# Shaping a nanobody against a DUF5615 protein

The target is a DUF5615 domain-containing protein from Terriglobia.

Target sequence: MKSSQQFTNEEDLVELSKQGYFTIMLDENLRVLEAALEDDGFKVVVPHPGLKDETLKRQARGWAILTKNSRDFIDEAVRYDYDVIGIEDIKFVDGKTDRTNETVRKISSAVRRSQLATRKGNFSLKIRDNGSFHLEQLV

Starting nanobody, numbered sequentially along the chain: QVQLVESGGGLVQPRGSLRLSCAASGFTGNPYSMSWYRQAPGKEREMVSTIQIATELTNYSDSVKGRFTISRDNAKNTVYLHMNSLKPEDTAVYYCNAEKGDLNPWGQGTQVTVSS

Computed backbone of the complex, before any changes:
Amino acid sequence: MKSSQQFTNEEDLVELSKQGYFTIMLDENLRVLEAALEDDGFKVVVPHPGLKDETLKRQARGWAILTKNSRDFIDEAVRYDYDVIGIEDIKFVDGKTDRTNETVRKISSAVRRSQLATRKGNFSLKIRDNGSFHLEQLV
Amino acid sequence: QVQLVESGGGLVQPRGSLRLSCAASGFTGNPYSMSWYRQAPGKEREMVSTIQIATELTNYSDSVKGRFTISRDNAKNTVYLHMNSLKPEDTAVYYCNAEKGDLNPWGQGTQVTVSS
């Protein structure tokens, strides 16, 4: 079983999906959250820089894309079979340790309370700055 | 140093019950998963059950579904395997395993023997 290291080929990504881990793929500019998410016990994938959105969406099959730009991913989530975790409403100003850890705690709490990892279908989980969330099934 | 220590194995009659424990120490943060495997004499080690720590998602092999339950005690960093309706074919050494990044430690194992 391979870890949450960066993966650039489809064979590695398929291996992780087959093992049934709930996996978070980080959108561009959220790499700063990788270590804190991993410390909370998530499987995390960081795609290579410069991947086009369509390629990234195909690689995210069976996973959740964590993003500050949910609208870039929601319309195709059913087609490519992924979930969307949107944090655009969280005030995440810089890489300061306290703000990073607080953001990850909100993500971890929302994923558990929404039961996102156990749900069949494709979902958008939008997390607000106060830690509340909205879960919507996508069609 | 990361260590996994299993306990709770023993001799039990068919249709009996047993609880195994796996205590984890030495991790920085949480592992991605903790799992139980077993190995019977002359057979390859096989997965029994897995729990993903961040989501608490659980998985079971077909041979144990409905009879075994994996659970976790957040306060003690300990994972349990509750085994019910035990059969002679469940006789094996049971191993605890954890995965975090490149770390994939195993415990030393605990023997479970189901015999009349």

All structures and binding effects here are computed predictions, and none has been measured.

## Where CDR1 and CDR2 meet the target

The first variant carries Ala54Val in the binder's CDR2. Ala54 rests against target Gly41 and Phe42, and its backbone hydrogen-bonds to target Arg112. With this mutation, predicted binding goes down. The variant has no reliable docked position, which suggests that the site has little room for valine's two extra methyl groups.

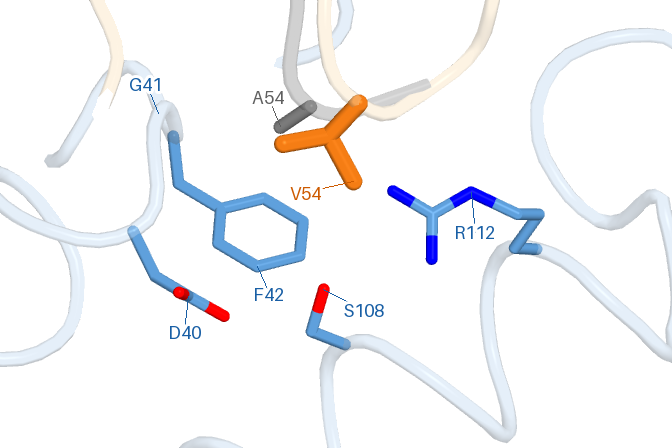
Ala54Val near target Gly41, Phe42 and Arg112, with the old side chain in gray, the new one in orange and target residues in blue. These views use one predicted model apiece and draw its polar contacts as dashes; the text follows the consensus of the predictions, so the two can differ.

Tyr32His and Ser33Ala come together in CDR1. Tyr32 lies against target Tyr21, Phe42 and Lys43, while Ser33 has no lasting contact. Next to the starting design, this variant is predicted to bind better, and both mutations carry forward. The binder shifts, with His32 touching target Tyr21, Gly41 and Lys43, and Ala33 reaching Tyr21. A methyl group may suit that aromatic ring better than a hydroxyl does, though either mutation could be responsible.

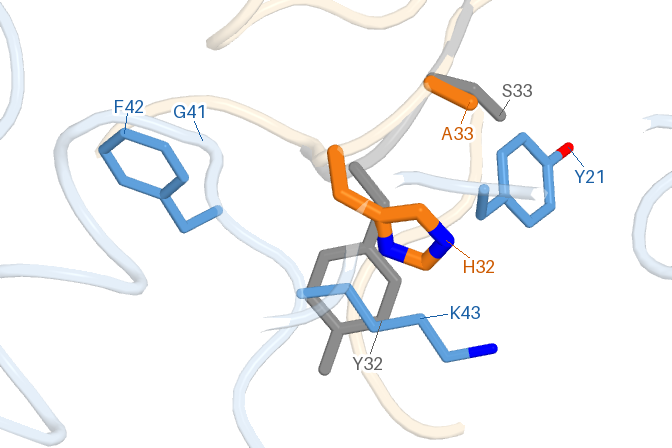
Tyr32His and Ser33Ala by target Tyr21, Gly41, Phe42 and Lys43, with the old binder overlaid on the new pose.

## The flanks of the loops and CDR3

Ser35Tyr in CDR1 and Asn59Asp in CDR2 replace two residues with no consistent hold on the target. The pair is expected to weaken binding greatly. No convincing complex forms, and the contacts don't reveal whether the added bulk or the added charge is at fault.

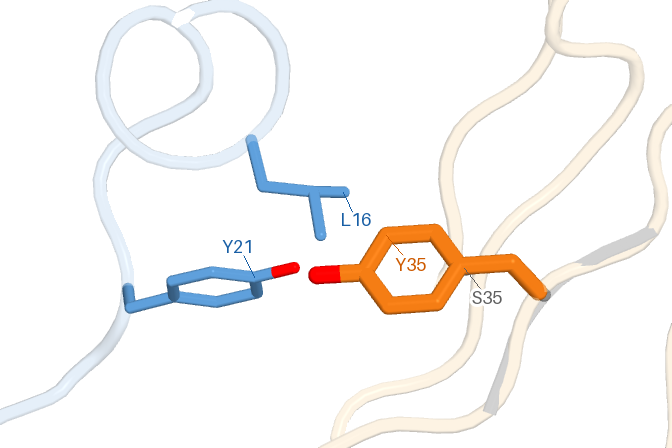
Ser35Tyr near target Leu16 and Tyr21, overlaid on the earlier pose.

In CDR3, Glu99Tyr and Asp102Tyr exchange two acids for aromatic rings. Glu99 only grazes target Tyr21, and Asp102 makes no regular contact. Predicted binding falls sharply. The variant's placement is uncertain, and the loss of such sparse contacts does little to explain the drop.

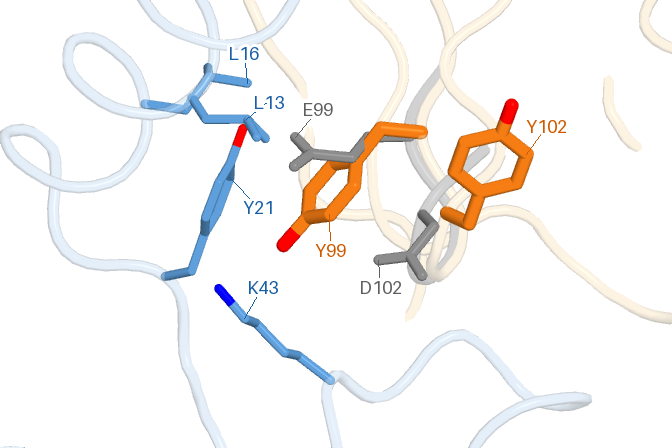
Glu99Tyr and Asp102Tyr near target Leu13, Leu16, Tyr21 and Lys43, overlaid on the earlier pose.

## Beside target Tyr21 and Lys43

His32Trp enlarges the CDR1 ring that sits against target Tyr21, Gly41 and Lys43. Compared with the best design so far, this variant binds better in the prediction, and it takes over. Trp32 keeps the contacts with Tyr21 and Lys43, and its broad indole probably covers the aromatic ring and the lysine's carbon chain more fully. The binder also repositions, and its Lys100 trades a salt bridge with target Asp39 for a hydrogen bond to the backbone of target Glu38.

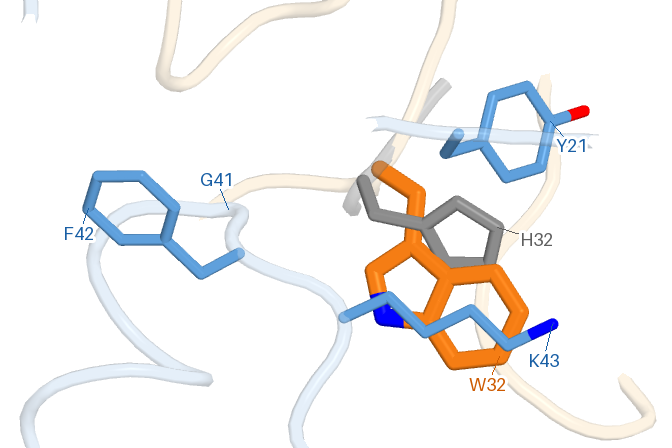
His32Trp among target Tyr21, Gly41, Phe42 and Lys43.

## CDR2 along target Phe22 and Arg112

Ile53Tyr and Ala54Ser alter neighbors whose backbones both hydrogen-bond to target Arg112, with Ala54 also touching target Gly41 and Phe42. The mutations are expected to weaken binding severely. The variant finds no dependable pose. Tyrosine might crowd the loop, or serine might bring a hydroxyl where it has no partner.

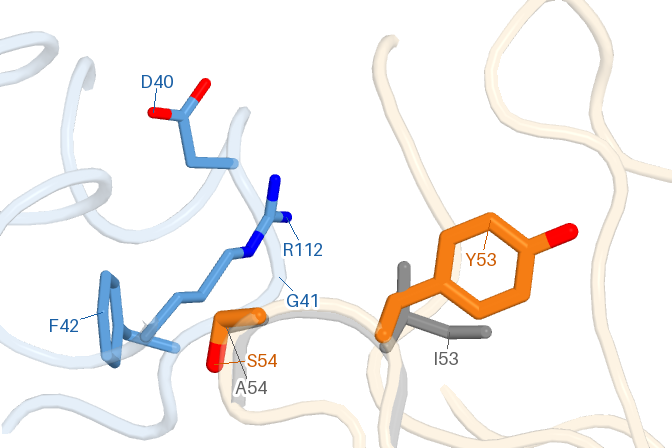
Ile53Tyr and Ala54Ser near target Asp40, Gly41, Phe42 and Arg112, overlaid on the earlier pose.

The next variant combines Gln52Ile with Ala54Tyr. Gln52 leans on target Tyr21 and hydrogen-bonds to the backbone of target Phe22, while Ala54 sits against target Gly41 and Phe42. Computed binding drops steeply, leaving no trustworthy complex. Isoleucine's side chain cannot hydrogen-bond, and tyrosine is much larger than the valine tried at 54, so either could be the cause.

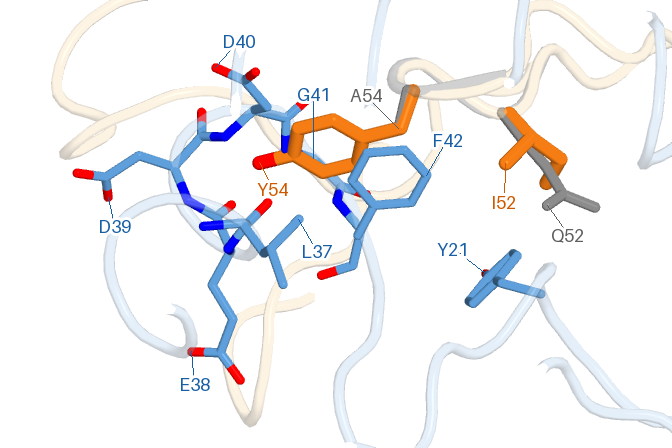
Gln52Ile and Ala54Tyr near target Tyr21 and the stretch from Leu37 to Phe42, overlaid on the earlier pose.

Farther along CDR2 come Thr55Ile and Leu57Gly. Thr55 contacts target Phe22 and Ala117, and Leu57 contacts target Thr118. This variant is predicted to bind better than the best design so far, and both mutations stay. Ile55 meets the same two nonpolar partners, which plausibly prefer its hydrocarbon side chain, while Gly57 lets go of the target.

The pose moves too. The binder's Asn30 swaps a hydrogen bond to the backbone of target Asp39 for one to that of Asp40, and its Arg72 no longer sits near the like-charged target Arg112. Neither mutation is tested alone, so the gain belongs to the pair.

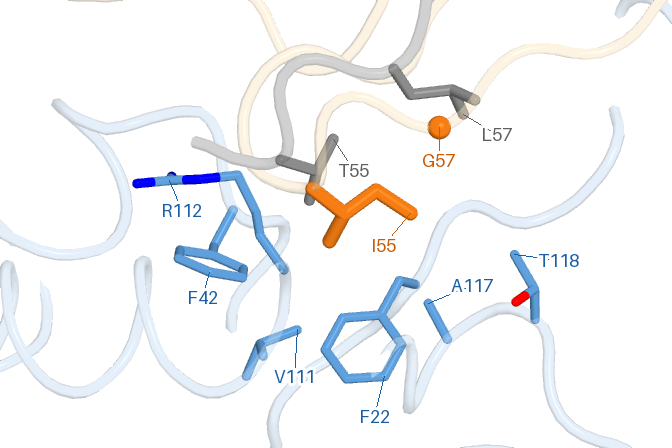
Thr55Ile and Leu57Gly near target Phe22, Arg112, Ala117 and Thr118.

## CDR1 at target Asp39 and Asp40

Thr28Ser removes a methyl group from a CDR1 residue that just brushes target Asp39. It is expected to leave binding about as is, and the design keeps Thr28. Serine makes the same faint contact, so the methyl seems to contribute little.

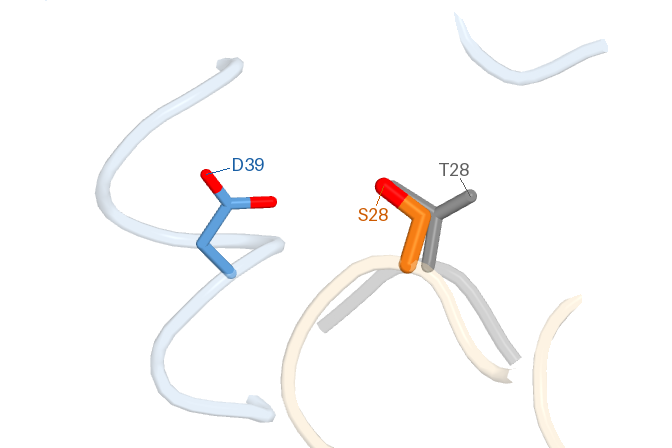
Thr28Ser beside target Asp39.

Thr28Lys is paired with Ile53Asn in CDR2. Thr28 skims target Asp39, and Ile53 now lightly touches target Asp40. Predicted binding goes down a long way. A lysine near an aspartate might offer a salt bridge, but no clear binding arrangement emerges, and these slight contacts leave the loss unexplained.

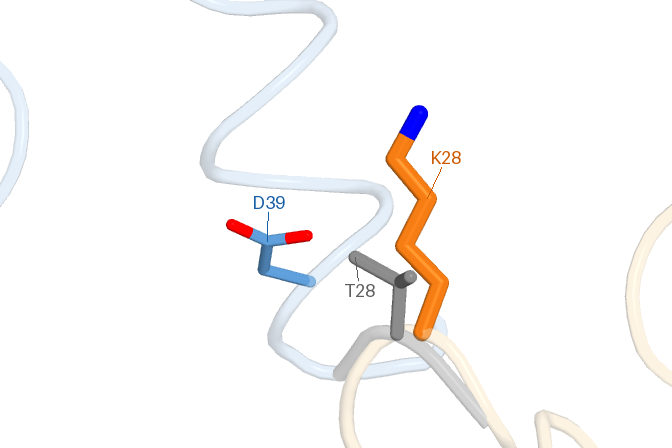
Thr28Lys near target Asp39, overlaid on the earlier pose.

Asn30Gln and Ala33Trp enlarge two CDR1 side chains. Asn30 makes a backbone-to-backbone hydrogen bond with target Asp39, and both touches target Asp40 and bonds to its backbone. Ala33 rests on target Tyr21. Against the best design so far, the variant is modelled to bind far worse. It cannot be placed with confidence, perhaps because glutamine overshoots the hydrogen bond or tryptophan lacks room.

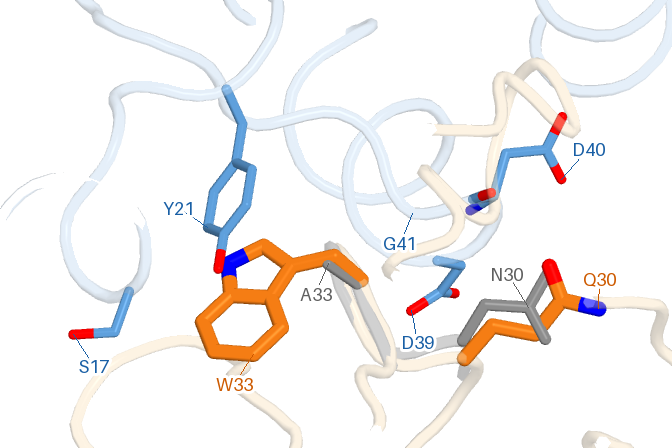
Asn30Gln and Ala33Trp near target Tyr21, Asp39 and Asp40, overlaid on the earlier pose.

## The surface from target Tyr21 to Ala117

Ile55Gly and Glu56Asp trim two CDR2 residues. Ile55 lies against target Phe22 and Ala117, and Glu56 against target Arg112. The pair is expected to weaken binding greatly. No settled pose remains. Glycine has no side chain to cover the nonpolar patch, and the shorter aspartate may not reach the arginine.

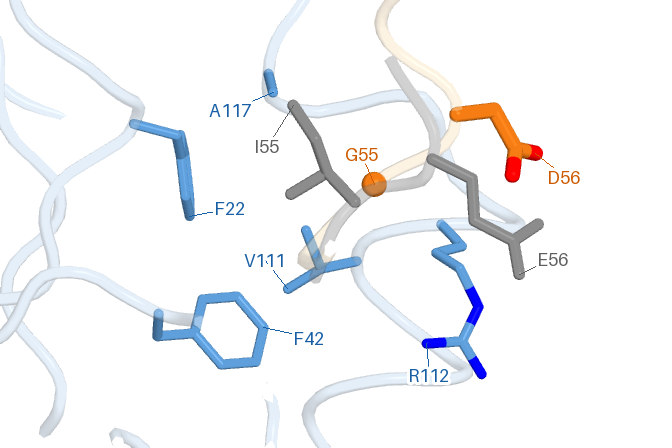
Ile55Gly and Glu56Asp near target Phe22, Arg112 and Ala117, overlaid on the earlier pose.

Ala33Pro and Ile55Pro replace one residue touching target Tyr21 and another touching target Phe22 and Ala117. Binding falls heavily in the prediction, and the docking becomes unreliable. Proline restricts the backbone and removes its amide hydrogen, so either loop could be distorted.

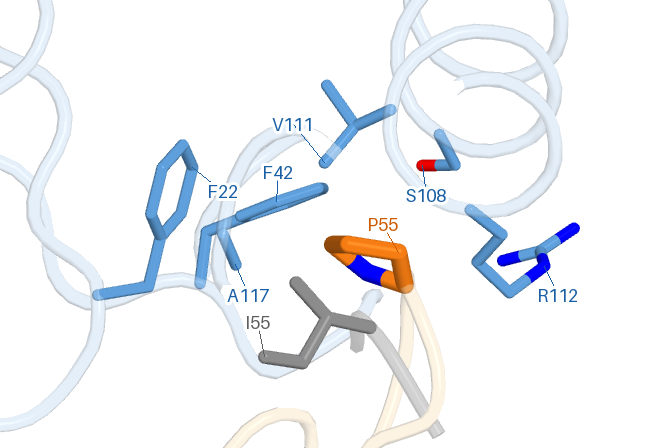
Ile55Pro near target Phe22, Arg112 and Ala117, overlaid on the earlier pose.

Ala54Gln comes with Glu99Val. Ala54 still adjoins target Gly41, Phe42 and Arg112, while Glu99 now touches and hydrogen-bonds to target Tyr21. Next to the best design so far, the variant's predicted binding is much worse. It has no well-defined pose. Glutamine probably faces the same lack of space as other replacements at 54, and valine cannot make glutamate's hydrogen bond.

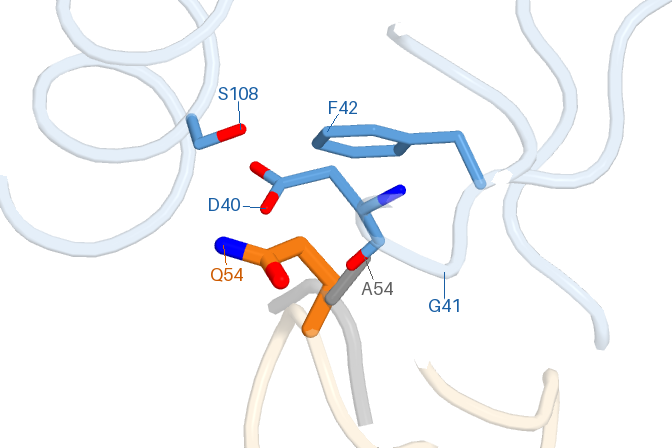
Ala54Gln near target Asp40, Gly41 and Phe42.

## Polar contacts across the loops

Gly29Tyr and Asn30Leu change CDR1 where Gly29 grazes target Asp39 and Asn30 bonds to the backbone of target Asp39 and Asp40. Together they are expected to weaken binding by a wide margin. Tyr29 does settle against Asp39, but Leu30 only brushes target Glu38 and Gly41. As the binder shifts, its Trp32 leaves target Tyr21 for Phe42, and its Glu56 loses target Arg112. The new packing apparently cannot repay the lost hydrogen bonds and contacts.

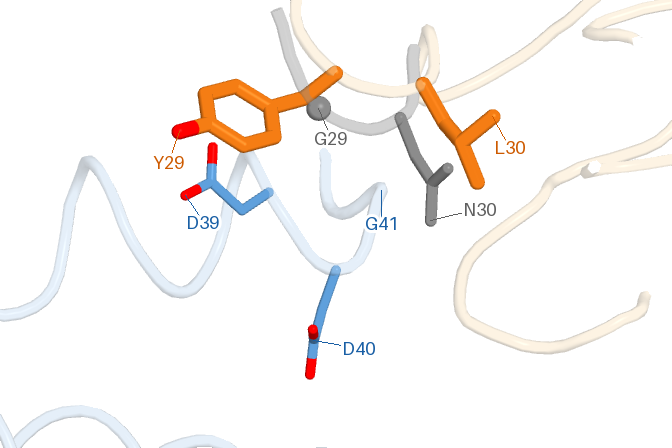
Gly29Tyr and Asn30Leu by target Asp39, Asp40 and Gly41.

Gln52Phe and Glu99Met replace two residues that touch target Tyr21, with Gln52 bonding to the backbone of target Phe22 and Glu99 to Tyr21 itself. Predicted binding drops a great deal. Phe52 lies along target Gln19, Gly20 and Tyr21, and Met99 reaches target Leu16, but both hydrogen bonds are gone. In the altered pose, the binder's Trp32 gains target Gly41, while its Ala33 loses Tyr21 and its Asn30 loses the bond to target Asp40. The polar side chains may help hold the binder in register.

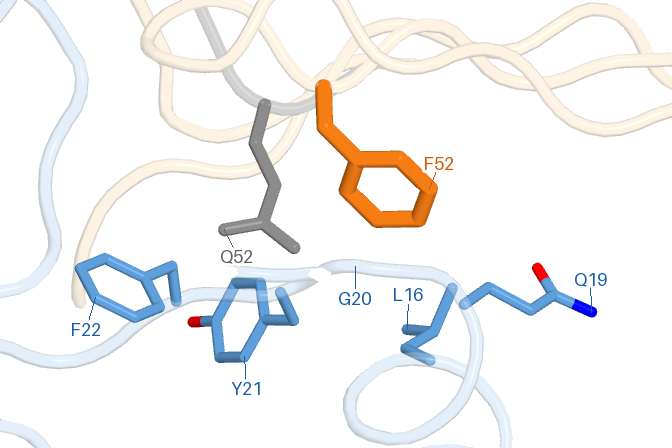
Gln52Phe near target Gln19, Gly20, Tyr21 and Phe22.

Asn30Thr changes only the CDR1 residue that bonds to the backbone of target Asp39 and Asp40. The variant is computed to bind worse than the best design so far. Thr30 touches target Asp40 and Gly41 and still bonds to the Asp39 backbone, but the bond to Asp40 disappears, as does the one from binder Lys100 to target Glu38. Asparagine's length and amide group seem especially well matched to this stretch.

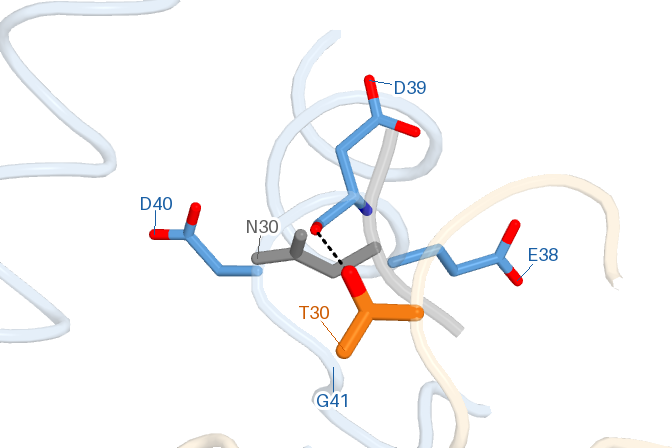
Asn30Thr beside target Glu38, Asp39, Asp40 and Gly41.

## What this target wants

The best design overall carries Tyr32Trp, Ser33Ala, Thr55Ile and Leu57Gly. It is predicted to bind far better than the starting nanobody, with moderate confidence in the modelled interface.

Final sequence: QVQLVESGGGLVQPRGSLRLSCAASGFTGNPWAMSWYRQAPGKEREMVSTIQIAIEGTNYSDSVKGRFTISRDNAKNTVYLHMNSLKPEDTAVYYCNAEKGDLNPWGQGTQVTVSS

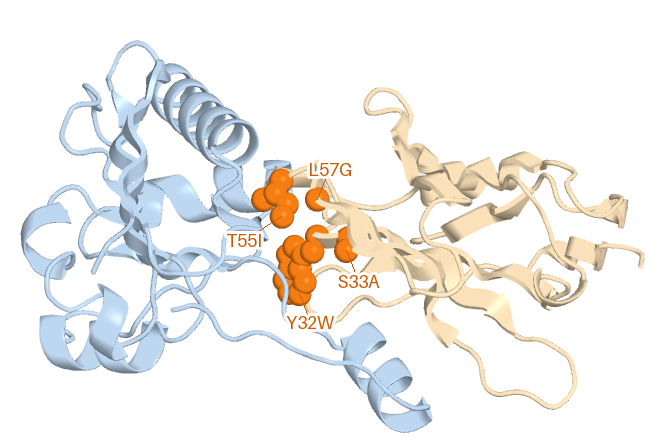
The final complex, with the target in pale blue, the binder in pale orange and side chains that differ from the start as orange spheres.

The predictions favor a binder that gathers around target Tyr21. A broad aromatic at binder position 32 spans that ring and target Lys43, with a small alanine beside it at 33. In CDR2, they favor alanine at 54 against target Gly41 and Phe42, and a hydrophobic isoleucine at 55 against target Phe22 and Ala117, accompanied by glycine at 57.

Hydrogen bonds appear to fix this packing in place, many of them to the target's backbone. Binder Asn30 holds target Asp39 and Asp40, Gln52 holds Phe22, Trp32 holds Phe42 and Lys100 holds Glu38, while Glu99 bonds to Tyr21. Binder Glu56 against target Arg112 and framework Met47 against target Leu16 complete the interface.

The predictions argue against enlarging Ala54 or replacing Asn30, each of which costs binding even as a single mutation. On the weaker evidence of paired mutations, they also disfavor nonpolar residues at 52 and 99, bulk or proline at 33, and glycine or proline at 55.